Reading a lysine-rich groove: a nanobody against an RlpA-like domain, one edit at a time

How does a small protein hold a surface that is greasy in the middle and positively charged around it? That is the problem posed by this site on the RlpA-like double-psi beta-barrel protein from Zooshikella. Its strands offer Phe147, Ala149, Ile181 and Val183, which invite nonpolar contact. Nearby stand Arg93, Lys141 and Lys177, which favor acidic partners and repel basic ones. Loops carrying Asn47, Asp92, Thr140, Gly142 and Tyr179 add polar groups and an aromatic ring.

The binder is a nanobody, a single antibody domain that reaches its target mainly through three loops, CDR1, CDR2 and CDR3. Everything below, structures and outcomes alike, comes from computer prediction, and no experiment has tested it. Residues are numbered sequentially along each chain.

Target sequence: MSGIRQYLSYASLLLLMITINQSYASAWYQQTYKGQASYYHANGTGNCSFSPSPQNLNVVALNNRDYQRSNSCGAFIEVEGPKGKAIVRVVDRCPGCKPGGLDLSKQAFQQVADLRQGRVPVRWRFIPGNVTGNIQVKFTKGTGGRFLALTVLNHKYPVRSVALRNGQGQWFELQRKPYNIFVRRARFGQGPFTLRLTDIRNEVRLTPIHIKRGQHVTTEVQF

Starting nanobody: QVQLVESVGGLVQPGDSLRLSCAASGPFSSIYAMAWFRQVPGKEREFVSHIDRYGDTEYADSVEGRFTISRDSAKRTVYLQMNTLAPEDTAAYYCAASLRPGGYMEIPENFDSWGQGTLVTVSS

Co-folded model of the target and the binder:
């Protein structure tokens, strides 16, 4: 009898954990947002601290609420306006936008409205990214022996958390800044180092990394 | 090329206030963020405060609540209001500007342009 009760308790906890994860991801992907969209001259940089992306200017700046203090950085949204739809990557924050509002690149705005309208009503939602290749990590120039700072790019699902494991098995959680740099100051010790990437579904990927200031690397993992 | 000029610092008593300014010349619209750092001889420059082009501010723990950073874009100037000054605030104060996003704004390596520095002395 005690073994059967313990088994049922574990099954109930597993179902609860599965349900919680599905609810969290559903909240991101089932909500429809409404607002006004305008456009700006974008180059792929912005408050998310990404490099220029001249080969793909389907990008957007989100209002303060929906930017979520950088939690939305690198996420994809589908935007529907009077003329059609566009898929864009969140790269920036629009402080002047009202809740639900967007500032699209000129290139993206043209897919949803006539540029002469300047500002149009839109509906939009988060979607999983249709990305090519693996997750990328860019270390900042200030990264060193006691300091780690990085951005995460090219992720299919929004990043929830980042941690580092050293060669002694110690874990160091990184803090996400509102400008989308994950940072940690610590005595990290010696490698080999492993980066743990967790998405909004609580899916985990582990990848070896070589910490090198100013380097932009493609990992071996994707969500 | 952005050039930065700090106001004259000063000698003050503990508990006093002092306001520093940093005037930028050159292509001001290229400035992503401006910051104040300070340095005591023999030590590394330490972060004091920054303000970015979006108006977001950050402060070092040692100055939060006492110091306020602000910006006047029309005058191309950033200010540091320093209240309740203490002897440990004695340092050379440097204005800095970052011309690109993508770095941690609390470390000197992220900043591309620097002022010459201005001395603030709080008597002990």
């Amino acid at each position: 009898m005690s073994g059967i009760r313990q088994y049922l308790s574990y099954a109930s906890l597993l179902l609860l954990m599965i349900t919680i994860n599905q609810s969290y991801a559903s909240a991101w992907y089932q909500q429809t947002y409404k607002g006004q969209a305008s456009y700006y001259h974008a180059n792929g940089t912005g408050n998310c601290s990404f490099s220029p992306s001249p080969q793909n200017l389907n990008v957007v700046a989100l209002n303060n609420r929906d930017y979520q203090r950088s939690n939305s950085c690198g996420a994809f949204i589908e935007v529907e306006g009077p003329k059609g739809k566009a898929i864009v990557r969140v790269v920036d924050r629009c402080p002047g936008c009202k809740p639900g509002g967007l500032d699209l690149s000129k290139q993206a705005f043209q897919q949803v409205a006539d540029l002469r309208q300047g500002r149009v009503p839109v509906r939009w939602r988060f979607i999983p990214g249709n990305v090519t290749g693996n997750i990328q990590v860019k270390f900042t120039k200030g990264t060193g022996g006691r300091f780690l700072a990085l951005t995460v790019l090219n992720h299919k699902y929004p990043v929830r958390s980042v941690a580092l494991r050293n060669g002694q098995g110690q874990w160091f959680e990184l803090q996400r800044k509102p400008y989308n740099i994950f940072v940690r100051r610590a005595r990290f010790g010696q490698g080999p180092f492993t980066l743990r990437l967790t998405d909004i579904r609580n899916e985990v990927r582990l990848t070896p990394i070589h910490i090198k200031r100013g380097q932009h690397v493609t990992t071996e993992v994707q969500f | 090329q952005v050039q930065l000029v700090e106001s004259v610092g000063g000698l003050v008593q503990p508990g006093d206030s002092l306001r520093l300014s940093c005037a930028a010349s050159g292509p001001f619209s290229s400035i992503y963020a401006m910051a104040w750092f300070r340095q005591v001889p023999g030590k590394e420059r330490e972060f004091v405060s920054h303000i970015d082009r979006y108006g977001d501010t950050e402060y070092a723990d040692s100055v939060e609540g006492r110091f306020t950073i602000s910006r006047d874009s029309a005058k191309r100037t950033v200010y540091l209001q320093m209240n309740t000054l203490a002897p440990e605030d004695t340092a050379a104060y440097y204005c800095a500007a970052s011309l690109r996003p993508g770095g941690y704004m609390e470390i000197p390596e992220n900043f591309d342009s620097w002022g010459q520095g201005t001395l603030v002395t709080v008597s002990s």

In the starting model, the binder's CDR2 supplies Tyr54, which lies against the target's Asn47, Arg93 and Pro95 and hydrogen-bonds to Asp92. Beside it, Asp56 pairs with Arg93 and Glu58 with Lys177. From CDR3, Tyr104 and Ile107 cover the nonpolar strands, Met105 meets Tyr179, and Glu106 also pairs with Lys177. This start is the first baseline. Each step edits the current baseline, and an edit is kept only if the calculation favors it.

Q: The first edit is arginine 100 to glycine, in CDR3. The arginine sits close to the target's Lys141, positive beside positive. What happens when its side chain is removed?

A: The edit is predicted to stabilize the complex, and glycine 100 joins the baseline. Gly100 itself has no lasting contact with the target. Nearby, though, binder Asn110 now makes a backbone hydrogen bond to Lys141, and binder Asp112 forms a salt bridge with the same lysine. Relief of charge repulsion is the likely reason.

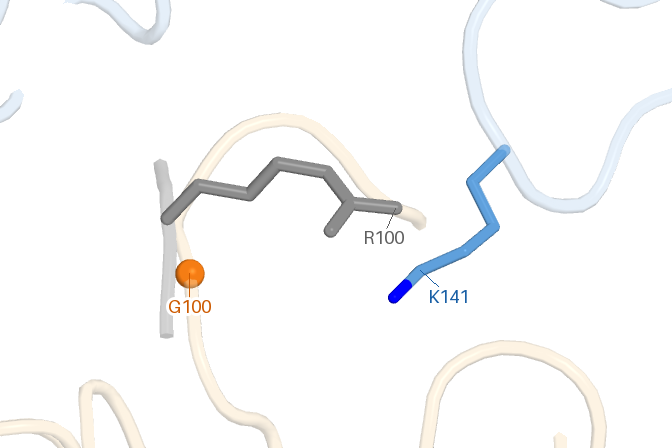
Arginine 100 to glycine, with the old side chain in gray, the new residue in orange and the target's Lys141 in blue. In every panel, a dashed line is a polar contact in that particular model; the text goes by what most predictions agree on, which may be fewer bonds.

Q: Next comes glutamate 58 to leucine, in CDR2. In the current baseline model this glutamate pairs with the target's Arg69, rather than with Lys177 as at the start. Can a nonpolar side chain of moderate size take its place?

A: The calculation strongly disfavors it, and the baseline keeps Glu58. The model does not settle on a trustworthy arrangement, so the contacts of Leu58 cannot be read. A plausible reason is that leucine has no charge to offer a basic neighborhood.

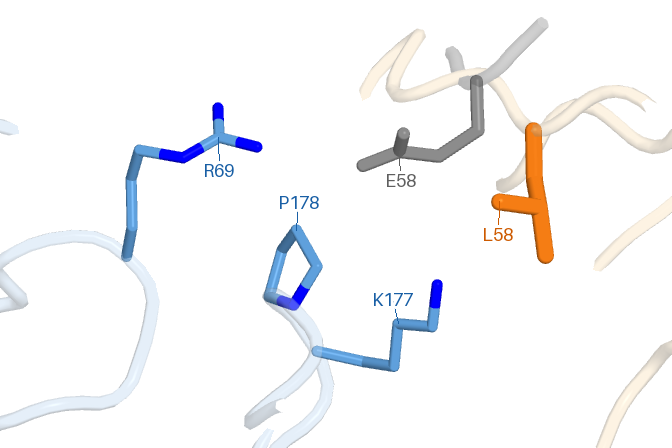
Glutamate 58 to leucine, shown with the target's Arg69, Lys177 and Pro178.

Q: Proline 101 to lysine is the next edit, in CDR3. The proline has no lasting target contact in this baseline. Does that make the position free to change?

A: No: predicted affinity decreases sharply, and Pro101 stays. Lys101 gains no lasting contact, while three interactions elsewhere disappear: Glu58 with Arg69, and both Asn110 and Asp112 with Lys141. One inference is that another positive charge is unwelcome near a surface already rich in them.

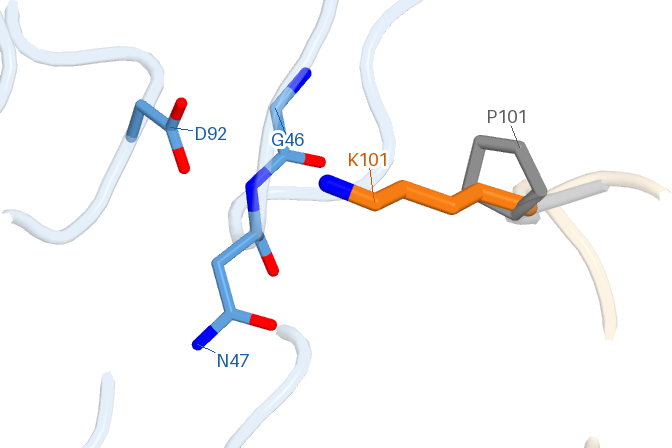
Proline 101 to lysine, shown with the target's Gly46, Asn47 and Asp92.

Q: What of methionine 34 to valine, in CDR1? This residue does not touch the target, and the edit swaps one nonpolar side chain for a smaller one.

A: The predicted affinity hardly moves, so the baseline is unchanged. Val34 makes no target contact either, which fits a conservative change away from the interface.

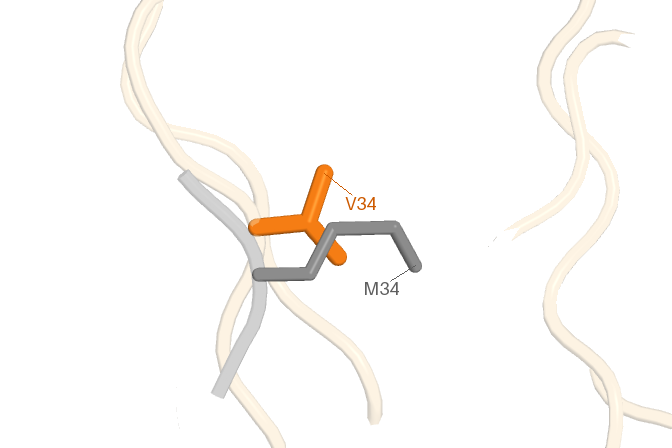
Methionine 34 to valine, a position with no target residue close enough to draw.

Q: In CDR3, asparagine 110 to aspartate changes little in size but adds a negative charge. The asparagine's backbone holds the target's Lys141. What does the charge do here?

A: Predicted affinity increases, and aspartate 110 enters the baseline. It now hydrogen-bonds to Thr140, and its side chain also reaches the backbone of Gly142. Elsewhere Pro101 settles against Thr45 and Ser49, and Tyr104 trades Phe147 for Ala149, while the pairing of Glu58 with Arg69 is lost. An acidic group probably suits this loop because Lys141 lies within it.

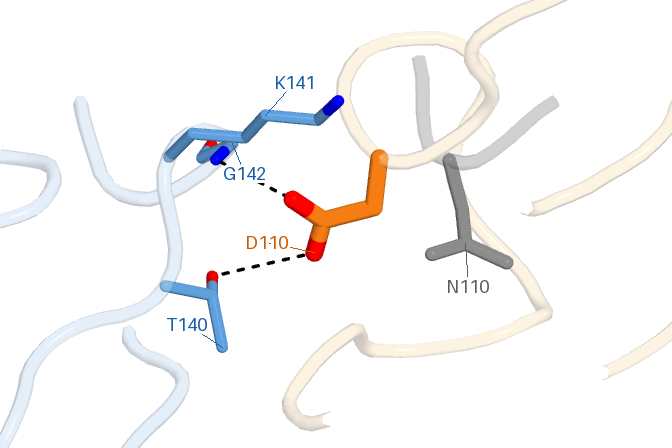
Asparagine 110 to aspartate, shown with the target's Thr140, Lys141 and Gly142.

Q: Glycine 103 to phenylalanine puts a large aromatic ring in the middle of CDR3. The glycine only grazes the target's Thr140, Tyr179 and Ile181. Is there room for more?

A: The edit is predicted to destabilize the complex severely, and Gly103 remains. No reliable placement emerges, so there are no new contacts to interpret. The ring may simply be too big for such a close approach.

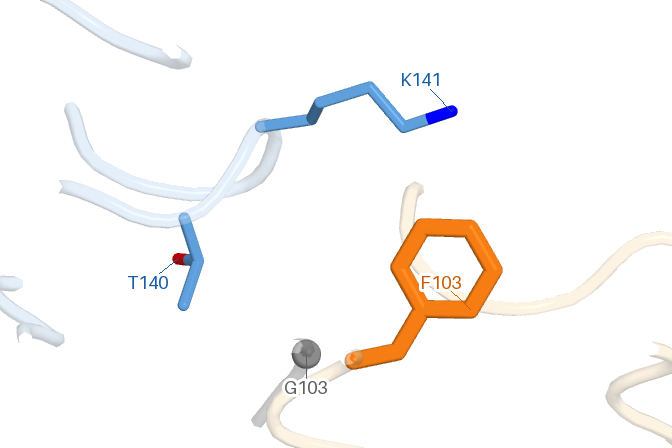
Glycine 103 to phenylalanine, shown with the target's Thr140 and Lys141.

Q: Methionine 105 to leucine exchanges two nonpolar side chains in CDR3. The methionine lies against the target's Tyr179 and makes a backbone hydrogen bond to it. Does the shape of the side chain matter?

A: The calculation favors leucine, which becomes part of the baseline. Leu105 keeps both interactions with Tyr179, and binder Tyr32 gains a hydrogen bond to the target's Asn47. The contacts at position 105 look the same before and after, so they do not explain the gain.

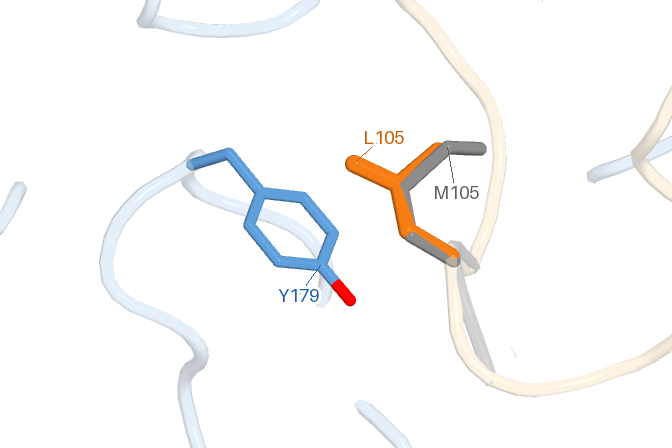
Methionine 105 to leucine, shown with the target's Tyr179.

Q: Two CDR3 edits now arrive together: serine 98 to leucine and glycine 100 to glutamate. Neither old residue has a lasting target contact. Can such positions still influence the complex?

A: Together they are predicted to stabilize it, and both are carried forward. Neither Leu98 nor Glu100 makes a steady contact of its own, though Pro101 now also touches the target's Gly46. A negative charge at 100 could suit the basic surroundings, but the contacts do not show this, and the pair cannot be separated.

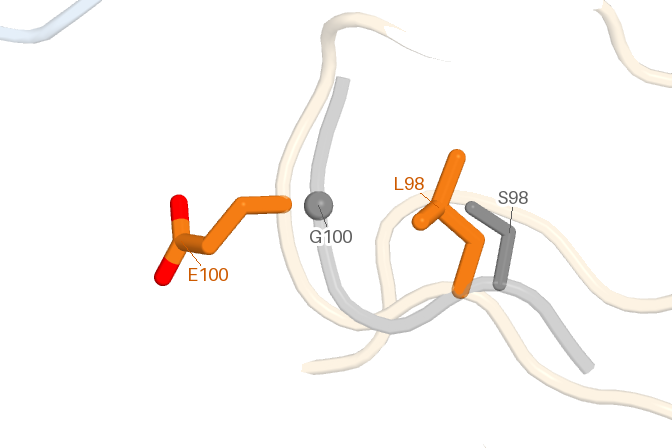
Serine 98 to leucine and glycine 100 to glutamate, with no target residue close enough to draw.

Q: Glycine 103 is edited again, this time to leucine, which is smaller than phenylalanine and not aromatic. The glycine still only skims Thr140, Tyr179 and Ile181. Does a more modest side chain fit?

A: It too is strongly disfavored by the calculation, and the glycine stays. Leu103 lies against the target's Lys141, but the salt bridge from Glu58 to Lys177, the touch of Pro101 on Gly46 and the backbone hydrogen bond from Leu105 to Tyr179 all vanish. Side-chain bulk is the likely problem, as it may be for phenylalanine.

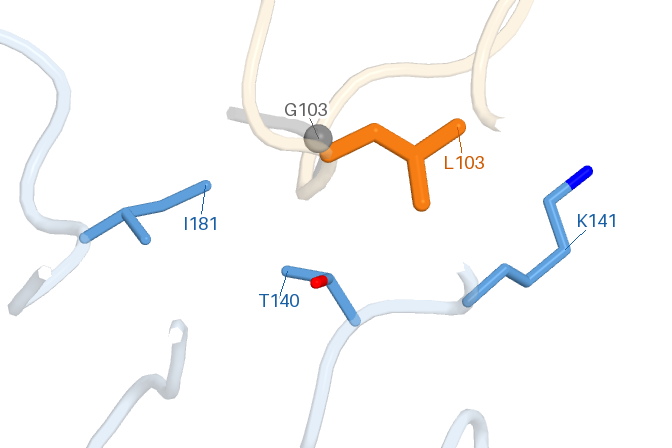
Glycine 103 to leucine, shown with the target's Thr140, Lys141 and Ile181.

Q: In CDR2, aspartate 56 to threonine removes a charge but keeps a polar group. The aspartate forms a salt bridge with the target's Arg93. Is the charge essential?

A: Predicted affinity stays about level, and the baseline keeps Asp56. Thr56 hydrogen-bonds to Arg93 instead, though Glu58 loses its salt bridge with Lys177. The new hydrogen bond may make up for much of the missing charge.

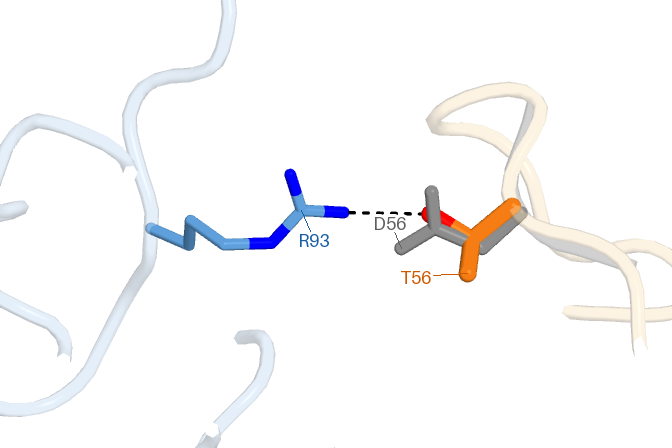
Aspartate 56 to threonine, shown with the target's Arg93.

Q: Another pair follows: glutamate 58 to aspartate in CDR2, and leucine 105 back to methionine in CDR3. The glutamate pairs with Lys177; the leucine holds Tyr179 through its backbone and its side chain. What does the combination do?

A: Very little by this calculation, so neither edit is adopted. Asp58 merely brushes Lys177, perhaps because its side chain is shorter, while Met105 keeps both interactions with Tyr179. Since the edits came together, their separate effects remain unknown.

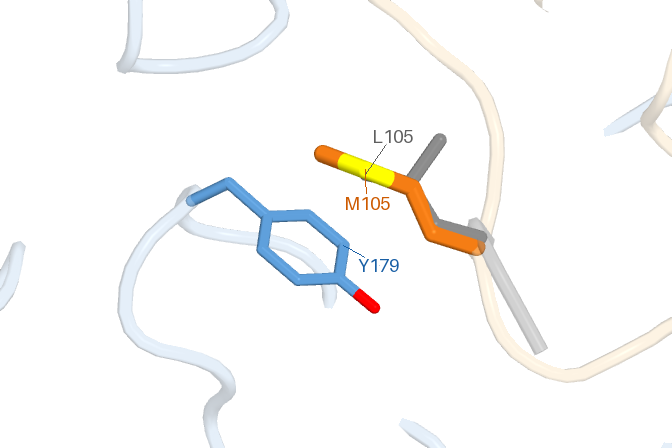
The leucine 105 to methionine edit, shown with the target's Tyr179.

Q: Glycine 102 to lysine adds a long, positive side chain in CDR3. The glycine lightly touches the target's Ser49, Thr140 and Ile181. Can the lysine find a partner?

A: The complex is predicted to be much less stable, and Gly102 is retained. Lys102 makes only slight contact with Thr140, even as Tyr104 gains contact with Tyr179. Added bulk and positive charge both seem poorly matched to this spot.

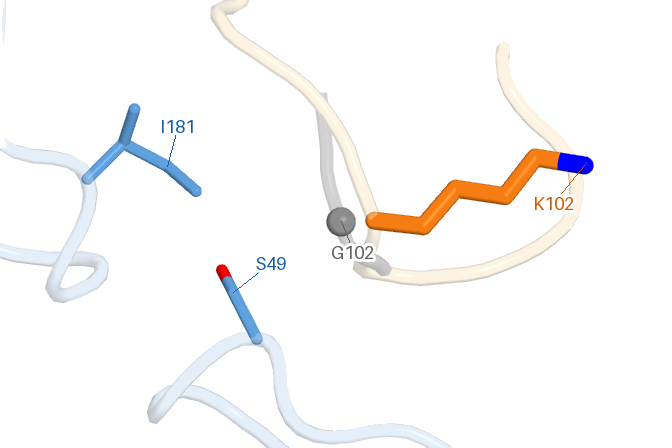
Glycine 102 to lysine, shown with the target's Ser49 and Ile181.

Q: Glutamate 109 to aspartate shortens an acidic CDR3 side chain without removing its charge. The glutamate has slight contact with the target's Lys141 and Gly142. Is the length important?

A: The calculation sees no real difference, and Glu109 stays in the baseline. Asp109 keeps those light contacts and adds another with Arg213. Preserving the charge is a reasonable explanation for the even result.

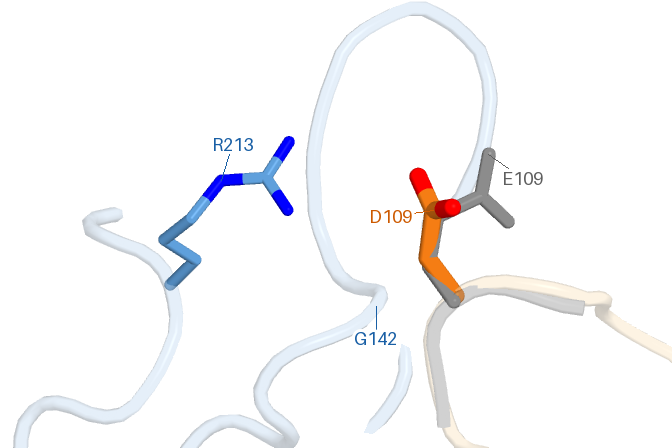
Glutamate 109 to aspartate, shown with the target's Gly142 and Arg213.

Q: Two CDR3 edits are made at once: leucine 105 to phenylalanine and aspartate 112 to glycine. The leucine meets Tyr179 through backbone and side chain, and the aspartate forms a salt bridge with Lys141. What follows when both change?

A: Predicted affinity falls steeply, and neither edit is kept. Phe105 still lies against Tyr179 but loses the backbone hydrogen bond, and Gly112 has no lasting contact. Glu100 takes up a salt bridge with Lys141, and Tyr104 reaches Tyr179, yet Tyr32 and Pro101 lose their contacts with Asn47 and Gly46. The lost interactions fit the result, but it cannot be assigned to either edit.

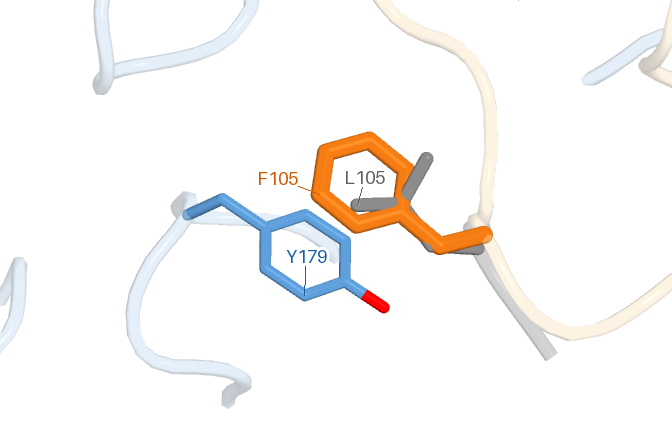
The leucine 105 to phenylalanine edit, shown with the target's Tyr179.

The best design is therefore the baseline set at the step that introduced leucine 98 and glutamate 100. It also carries leucine 105 and aspartate 110, and it is predicted to be far better than the start.

Final nanobody: QVQLVESVGGLVQPGDSLRLSCAASGPFSSIYAMAWFRQVPGKEREFVSHIDRYGDTEYADSVEGRFTISRDSAKRTVYLQMNTLAPEDTAAYYCAALLEPGGYLEIPEDFDSWGQGTLVTVSS

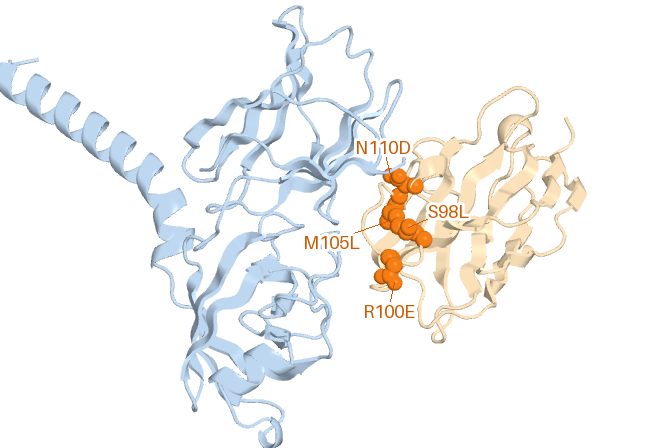
The whole final complex, with the target in pale blue, the binder in pale orange and the side chains that differ from the start as orange spheres.

What does this target want from a binder? The predictions favor acidic side chains facing its basic residues. Aspartate at 110 is the clearest case, serving Thr140 and Gly142 beside Lys141. Position 58 appears to need an acid, since leucine fares badly, although its salt bridge with Lys177 can be lost without a clear penalty. At 56, either aspartate or a hydrogen-bonding threonine satisfies Arg93. Aspartate 112 pairs with Lys141, but its importance is unproven because it was changed only alongside position 105.

Nonpolar and aromatic groups serve the rest. Tyr54 covers Asn47, Arg93 and Pro95, while Tyr104 and Ile107 meet the strands; none of these three was varied, so their value is inferred from contacts alone. At 105, leucine or methionine keeps hold of Tyr179, and phenylalanine is doubtful.

The predictions advise against arginine at 100, lysine at 101 or 102, and large side chains at 103. Where CDR3 comes closest to the target, small glycines seem to be worth more than extra contacts.